Client: Which surface of the target does this binder cover?

Consultant: A helical stretch of a bacterial DUF2203 family protein, where exposed leucine, methionine and tyrosine sit among charged side chains.

Client: The target sequence is: MRVFTLKEARDLLVKIKPIAEDIRHKKEELRNLYEELNAQEDELEQMYVKTRIKELEAQIKRHLARIEELGGVIKGLDPLLVDFLSEHNGRYIWLCWKEDEETIMYWHELNEGFAGRRPVEELEESETLF

The starting 66-residue minibinder is: DDASEQERELREAIRKFYKINYVFSGLIYRYNNGDINDEEFDKRAEAFKRAASEFIKELAKILKSL

Folding the sequences together gives this model.
């Protein structure tokens, strides 16, 4: 698995953000289609909506695979969470991006998730513990 | 009037034809891609055949009224 500096991950995010924005639009369309499916009684209409759902799901899956090819690791879909493996002071960490954020602003330990996110500014400071 | 009603029916039939084609094309594509196994394909193909058969009957009625 590739290790990124904060700068490298931020540069890569420039390529990832357009993909993530398209995923966001497709997720909204997908929600609308599920609502339409739940309200639909006609068999042909149901098959049509189900087919559109499957096509959208396939498109989202291809986009997620593209993000992973670029080096991001998908950690969640609602919201879209993309982590980048990084190293700080001899240990691995996650650089964490959430789809509504302008750039990578947070990190967390390998054994933590989204709830353990801390500002990346901490990585620029000397650690006095450990 | 009757001509206006016939036009509305024909337009609806054209929309249904599009949907039938879209469903069928999607089913074939996914089957050929290996996304759907034989059992699931057979199940969906039977549902498709029912819907297509009903549309053919509907279309025949519309064409007779022209």
């Amino acid at each position: 698995m590739r290790v990124f500096t904060l700068k490298e991950a931020r540069d890569l995010l420039v390529k990832i953000k357009p993909i993530a924005e398209d995923i966001r639009h497709k997720k909204e369309e997908l929600r609308n289609l599920y609502e339409e499916l739940n309200a639909q009684e006609d068999e042909l209409e149901q098959m049509y909506v189900k087919t559109r759902i499957k096509e959208l799901e396939a498109q989202i899956k291809r986009h997620l695979a593209r993000i992973e090819e670029l080096g991001g690791v998908i950690k969640g879909l609602d919201p879209l969470l993309v982590d980048f493996l990084s190293e700080h002071n001899g240990r691995y960490i996650w650089l964490c991006w959430k789809e509504d954020e302008e750039t990578i602003m947070y990190w967390h330990e390998l054994n933590e998730g989204f709830a353990g996110r801390r500002p990346v500014e901490e990585l620029e400071e000397s650690e006095t513990l450990f | 009037d009757d001509a206006s009603e016939q036009e509305r029916e024909l337009r609806e039939a054209i929309r249904k034809f599009y949907k039938i084609n879209y469903v069928f094309s999607g089913l074939i594509y996914r089957y050929n891609n290996g996304d759907i196994n034989d059992e699931e394909f057979d199940k969906r193909a039977e549902a498709f055949k029912r819907a297509a058969s009903e549309f053919i009957k509907e279309l025949a009625k519309i064409l007779k009224s022209l």

Consultant: Each round makes replacements in the parent sequence, the best binder so far. Every structure and every gain, loss or tie is a computational estimate rather than a measurement.

Client: F48, in the binder's second helix, grazes target M47. Does F48->Y improve or worsen binding?

Consultant: It greatly worsens predicted binding, leaving no reliable pose. The added hydroxyl may be hard to accommodate in nonpolar surroundings.

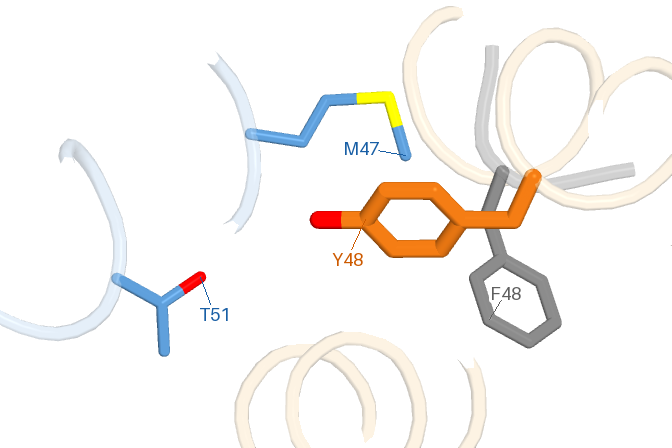
F48->Y beside target M47 and T51, with the old side chain gray, the new one orange and target residues blue. These views use one predicted model apiece and draw its polar contacts as dashes; only those that persist from model to model count as bonds in the text.

Client: K19, in the first helix, lies against target Y48 and salt-bridges E45. In the second, R44 has no steady contact and A47 brushes target E43 and M47. True or false: K19->E/R44->Q/A47->G weakens binding.

Consultant: True, predicted binding collapses, with no dependable pose. Glutamate may repel target E45, and glycine may loosen the helix, but neither is isolated.

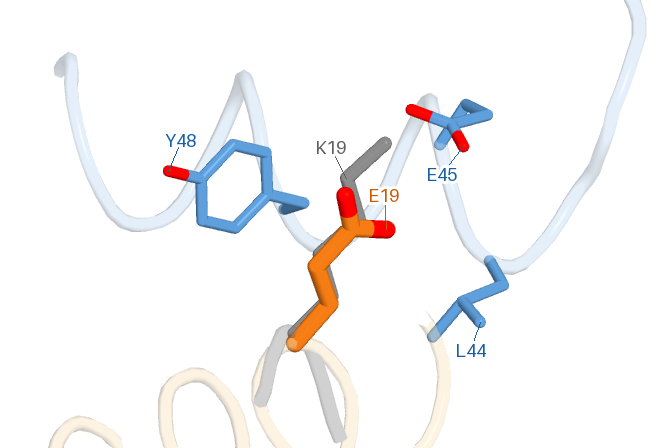
K19->E overlaid on the parent pose, near target L44, E45 and Y48.

Client: In the first helix, V23 contacts target M47 and Y48, while R30 hydrogen-bonds to target K54's backbone and salt-bridges E55. With K19->Q/V23->I/R30->W, do we lose affinity?

Consultant: Yes, computed affinity falls. Q19 hydrogen-bonds to target E45, I23 keeps valine's partners, and W30 covers target K54, E55 and A58. These contacts don't explain the loss.

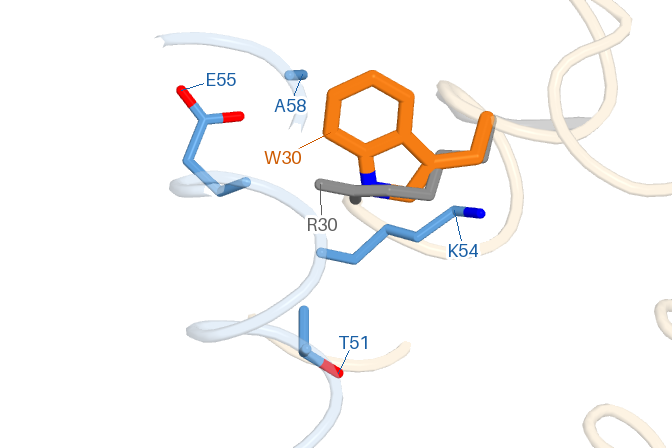
R30->W with target T51, K54, E55 and A58.

Client: For R30->L alone, which way does binding move?

Consultant: Upward in the prediction, so this becomes the parent sequence. L30 rests against target K54 and E55, and binder loop residue D35 now meets target A58 and salt-bridges R62. Leucine probably suits the hydrocarbon stems of its charged neighbours, and may let the loop settle closer.

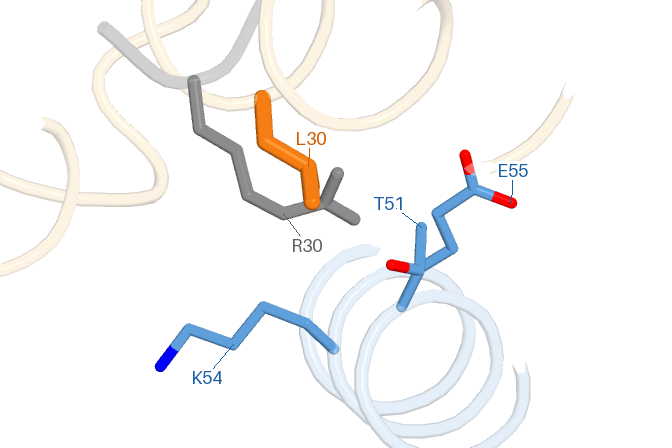
R30->L with target T51, K54 and E55.

Client: Binder K16 leans on target L44, D35 makes that bridge, and R44 skims target K50, T51 and K54. Does K16->Q/D35->S/R44->H help or hurt?

Consultant: It is predicted to hurt badly, and no trustworthy pose emerges. Losing the charge that pairs with target R62 is one plausible cause.

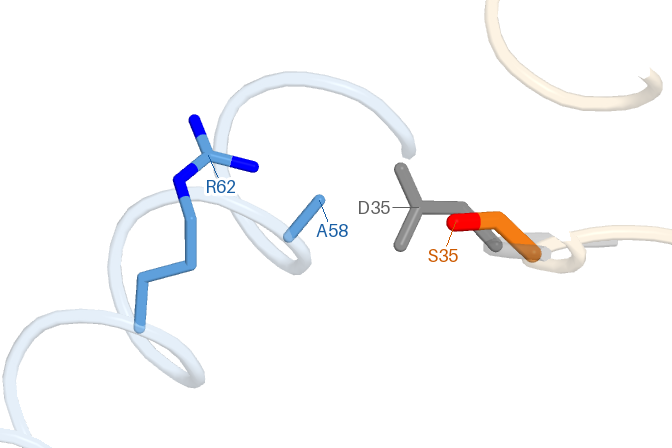
D35->S with target A58 and R62.

Client: Binder V23 sits on target M47 and Y48, Y29 lacks a steady partner, and A51 touches target M47. True or false: V23->I/Y29->K/A51->L makes a weaker binder.

Consultant: False, it is predicted to be stronger, and all three carry forward. I23 keeps the same partners, K29 salt-bridges target E55, and L51 spans target E43, L44 and M47. Fuller nonpolar packing and the new charge pair may both contribute.

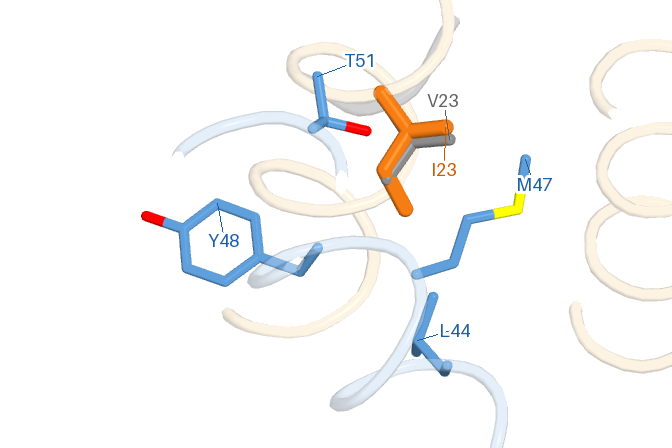
V23->I with target L44, M47, Y48 and T51.

Client: If K19->Q alone removes the salt bridge to target E45, do we lose affinity?

Consultant: No, modelled affinity holds, and the parent sequence stays. Q19 hydrogen-bonds to target E45 and still lies against Y48, so a positive charge seems dispensable here.

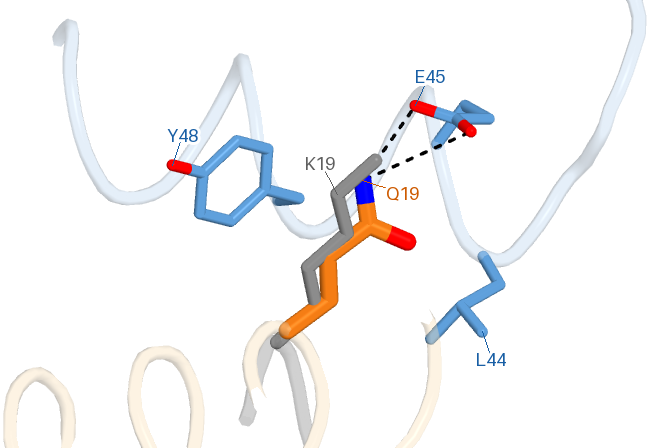
K19->Q with target L44, E45 and Y48.

Client: Binder K16 touches target L44, F48 touches target M47, and L51 touches both. Which direction does K16->F/F48->L/L51->H take binding?

Consultant: Steeply downward, by prediction. F16 and L48 keep those partners, while H51 hydrogen-bonds to target E43 but leaves M47. Poorer nonpolar cover of that methionine could be responsible.

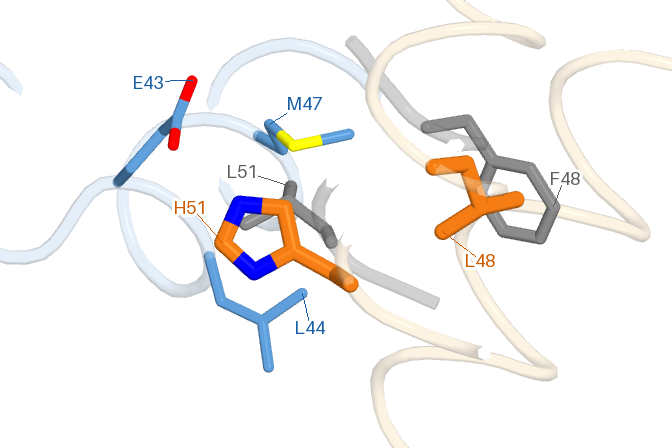
L51->H/F48->L with target E43, L44 and M47.

Client: Binder L30 contacts target K54 and E55, R44 only skims the surface, and R50 salt-bridges target E43. Does L30->I/R44->Y/R50->K improve or worsen binding?

Consultant: It worsens computed binding. Y44 meets target M47 and hydrogen-bonds to T51, and binder K50 keeps the bridge. However, I30 and the loop's I36 both lose target K54, which may outweigh the gains.

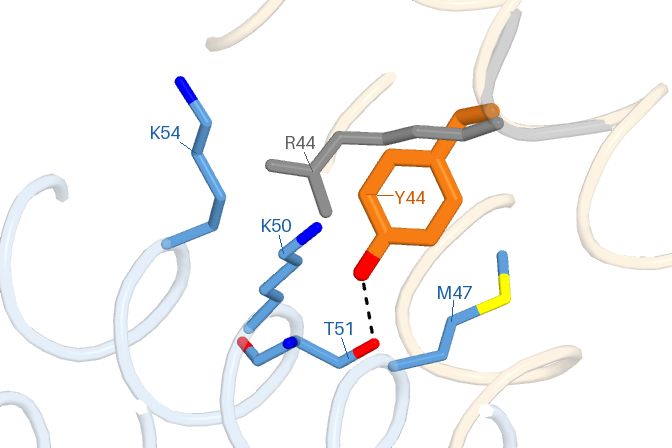
R44->Y with target M47, K50, T51 and K54.

Client: Binder E40 brushes target K54. True or false: changing it along with the same L30 and R50, as L30->S/E40->D/R50->Q, weakens binding.

Consultant: True, weaker binding is expected. None of the new residues holds a steady contact, and the loop lets go of target K54, A58 and R62. Serine is probably too small to pack here, and glutamine cannot form a salt bridge.

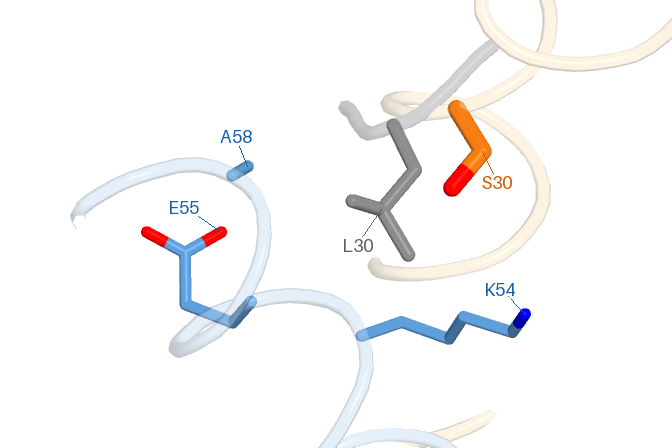
L30->S with target K54, E55 and A58.

Client: Binder A47 now rests on target M47. Does A47->L cost affinity?

Consultant: No, predicted affinity is about level, and the parent sequence stands. Leucine meets the same methionine, so its extra bulk apparently adds little.

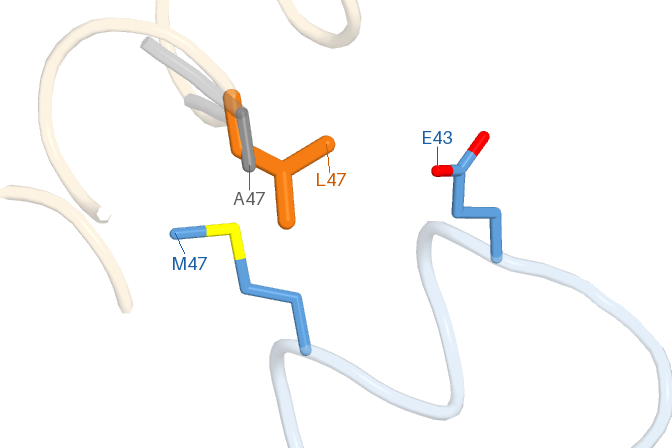
A47->L with target E43 and M47.

Client: Binder A13 has no steady contact, R44 grazes target K54 and its neighbours, and R50 pairs with target E43. Where does A13->L/R44->E/R50->K move binding?

Consultant: In neither direction, as modelled, so nothing carries forward. L13 finds no partner, E44 salt-bridges target K54, and binder K50 hardly reaches target E43. One bridge may offset the other's loss.

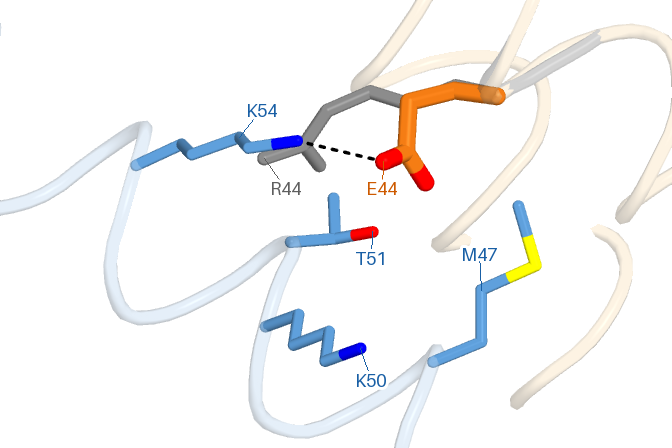
R44->E with target M47, K50, T51 and K54.

Client: Binder Y22 lies across target Y48, T51 and R52 and hydrogen-bonds to E55, while binder K16 and K19 cover target L44, E45 and Y48. Is K16->V/K19->E/Y22->R better or worse?

Consultant: Far worse in the prediction, with no credible pose. It removes a well-packed ring and may set like charges against target E45 and R52.

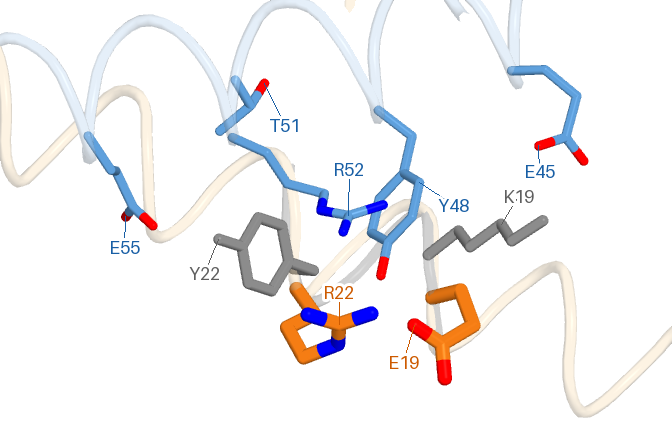
Y22->R/K19->E overlaid on the parent pose, near target E45, Y48 and R52.

Client: Binder I20 touches target L44, beside K19 and I23, which share target Y48. True or false: K19->F/I20->V/I23->W weakens binding.

Consultant: True, it is predicted to be much weaker, and its placement becomes uncertain. Two large rings may overcrowd the area around target Y48.

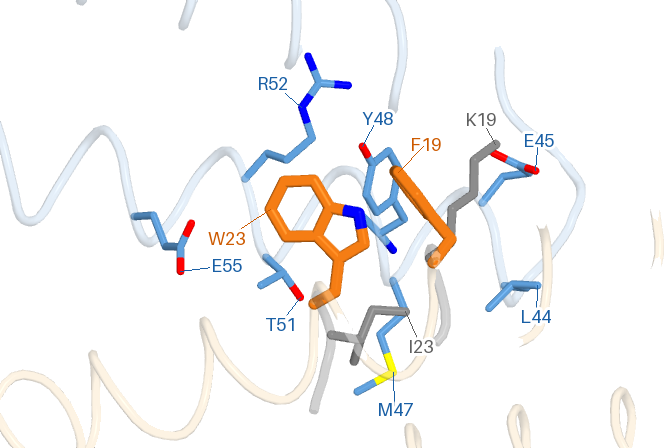
I23->W/K19->F overlaid on the parent pose, near target L44, E45, M47 and Y48.

Client: Binder R15 has no lasting target contact. Do we lose affinity with R15->K?

Consultant: No, computed affinity barely shifts, and R15 stays. Lysine makes no steady contact either.

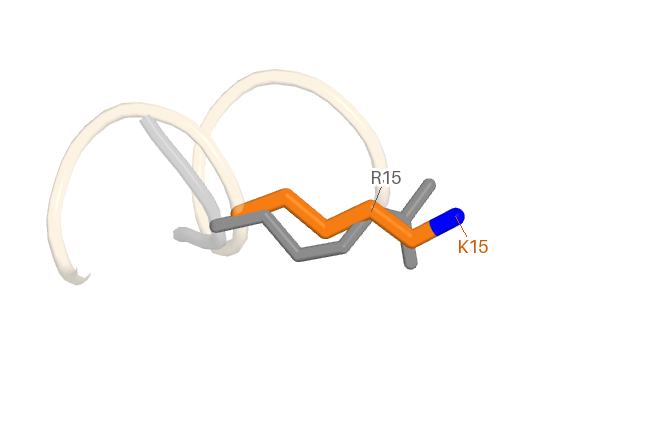
R15->K, with no target residue close enough to draw.

Client: Binder D35 and R50 bridge to target R62 and E43 respectively, and E40 grazes target K54. Which way does D35->A/E40->K/R50->F send binding?

Consultant: Sharply downward in the model, without a reliable pose. Removing salt bridges at both ends of the site is a likely reason, though the replacements can't be separated.

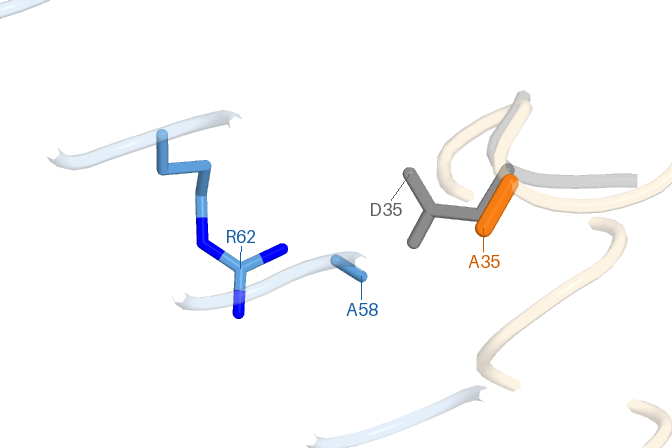
D35->A with target A58 and R62.

Client: Binder G26 scarcely reaches target T51 and E55, K19 pairs with target E45, and A47 touches target M47. Does K19->Q/G26->T/A47->L improve or worsen binding?

Consultant: It improves predicted binding and becomes the parent sequence. T26 fits against target T51 and E55, and L47 against target M47. Target E45 takes a hydrogen bond from Q19 and a salt bridge from R15, while L30 loses target E55. The other two replacements are neutral singly, which suggests that threonine helps by filling the gap glycine leaves, though it may need them.

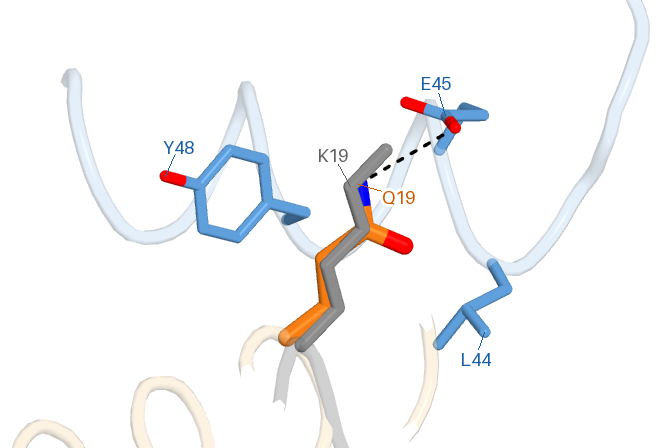
K19->Q with target L44, E45 and Y48.

Client: Binder Q19 contacts target E45 and Y48, while L30 and I36 press on target K54. True or false: Q19->Y/L30->W/I36->Q weakens binding.

Consultant: True, the predicted loss is large, with no convincing pose. Bulky rings may crowd the interface, and glutamine may cover target K54's stem poorly.

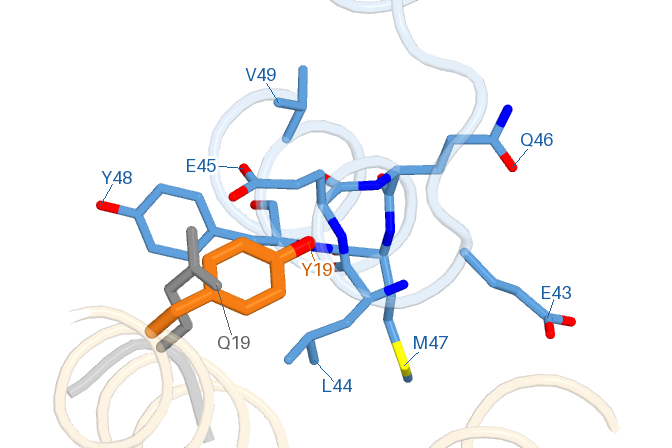
Q19->Y overlaid on the parent pose, near target L44, E45 and Y48.

Client: Now that binder R15 bridges to target E45, does R15->K lose affinity?

Consultant: No, expected affinity is kept, and the parent sequence is unchanged. Lysine forms the same bridge, so either positive side chain seems to serve.

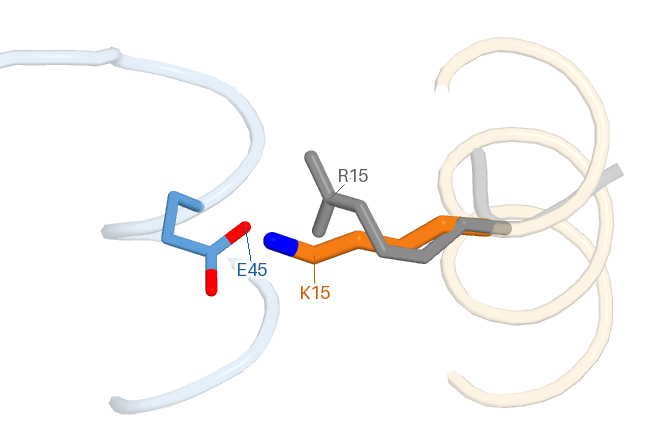
R15->K with target E45.

Client: Which design is best overall?

Consultant: The one carrying K19->Q/V23->I/G26->T/Y29->K/R30->L/A47->L/A51->L, predicted to bind far better than the start, with a confidently modelled interface: DDASEQERELREAIRKFYQINYIFSTLIKLYNNGDINDEEFDKRAELFKRLASEFIKELAKILKSL

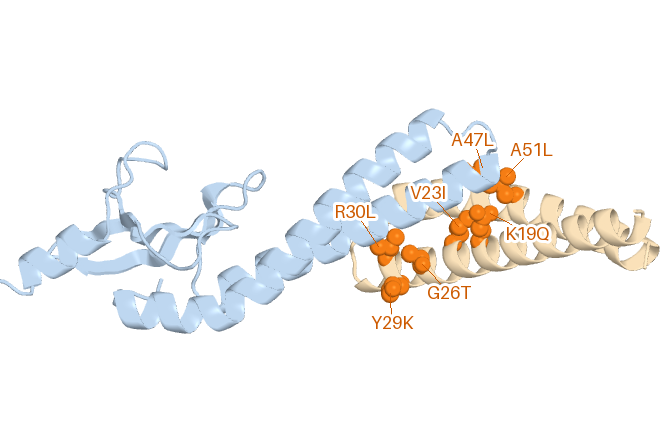
The final complex, with the target pale blue, the binder pale orange and side chains that differ from the start as orange spheres.

Client: What does this target want from a binder?

Consultant: The predictions favor nonpolar cover over target L44, M47 and Y48, supplied by binder I20, Y22, I23, L47, F48 and L51. Further along, they favor a compact threonine at binder position 26 against target T51, and aliphatic L30 and I36 against target K54.

Around that core, they favor complementary polar groups: binder R50 for target E43, K29 for target E55, and D35 for target R62. Target E45 accepts glutamine or lysine at binder position 19, and arginine or lysine at 15.

They argue most directly against tyrosine at binder position 48. On evidence from combined replacements only, they also disfavor glutamate or aromatics at 19, tryptophan at 23 or 30, histidine at 51, losing the Y22 ring, and stripping the charges from D35 and R50.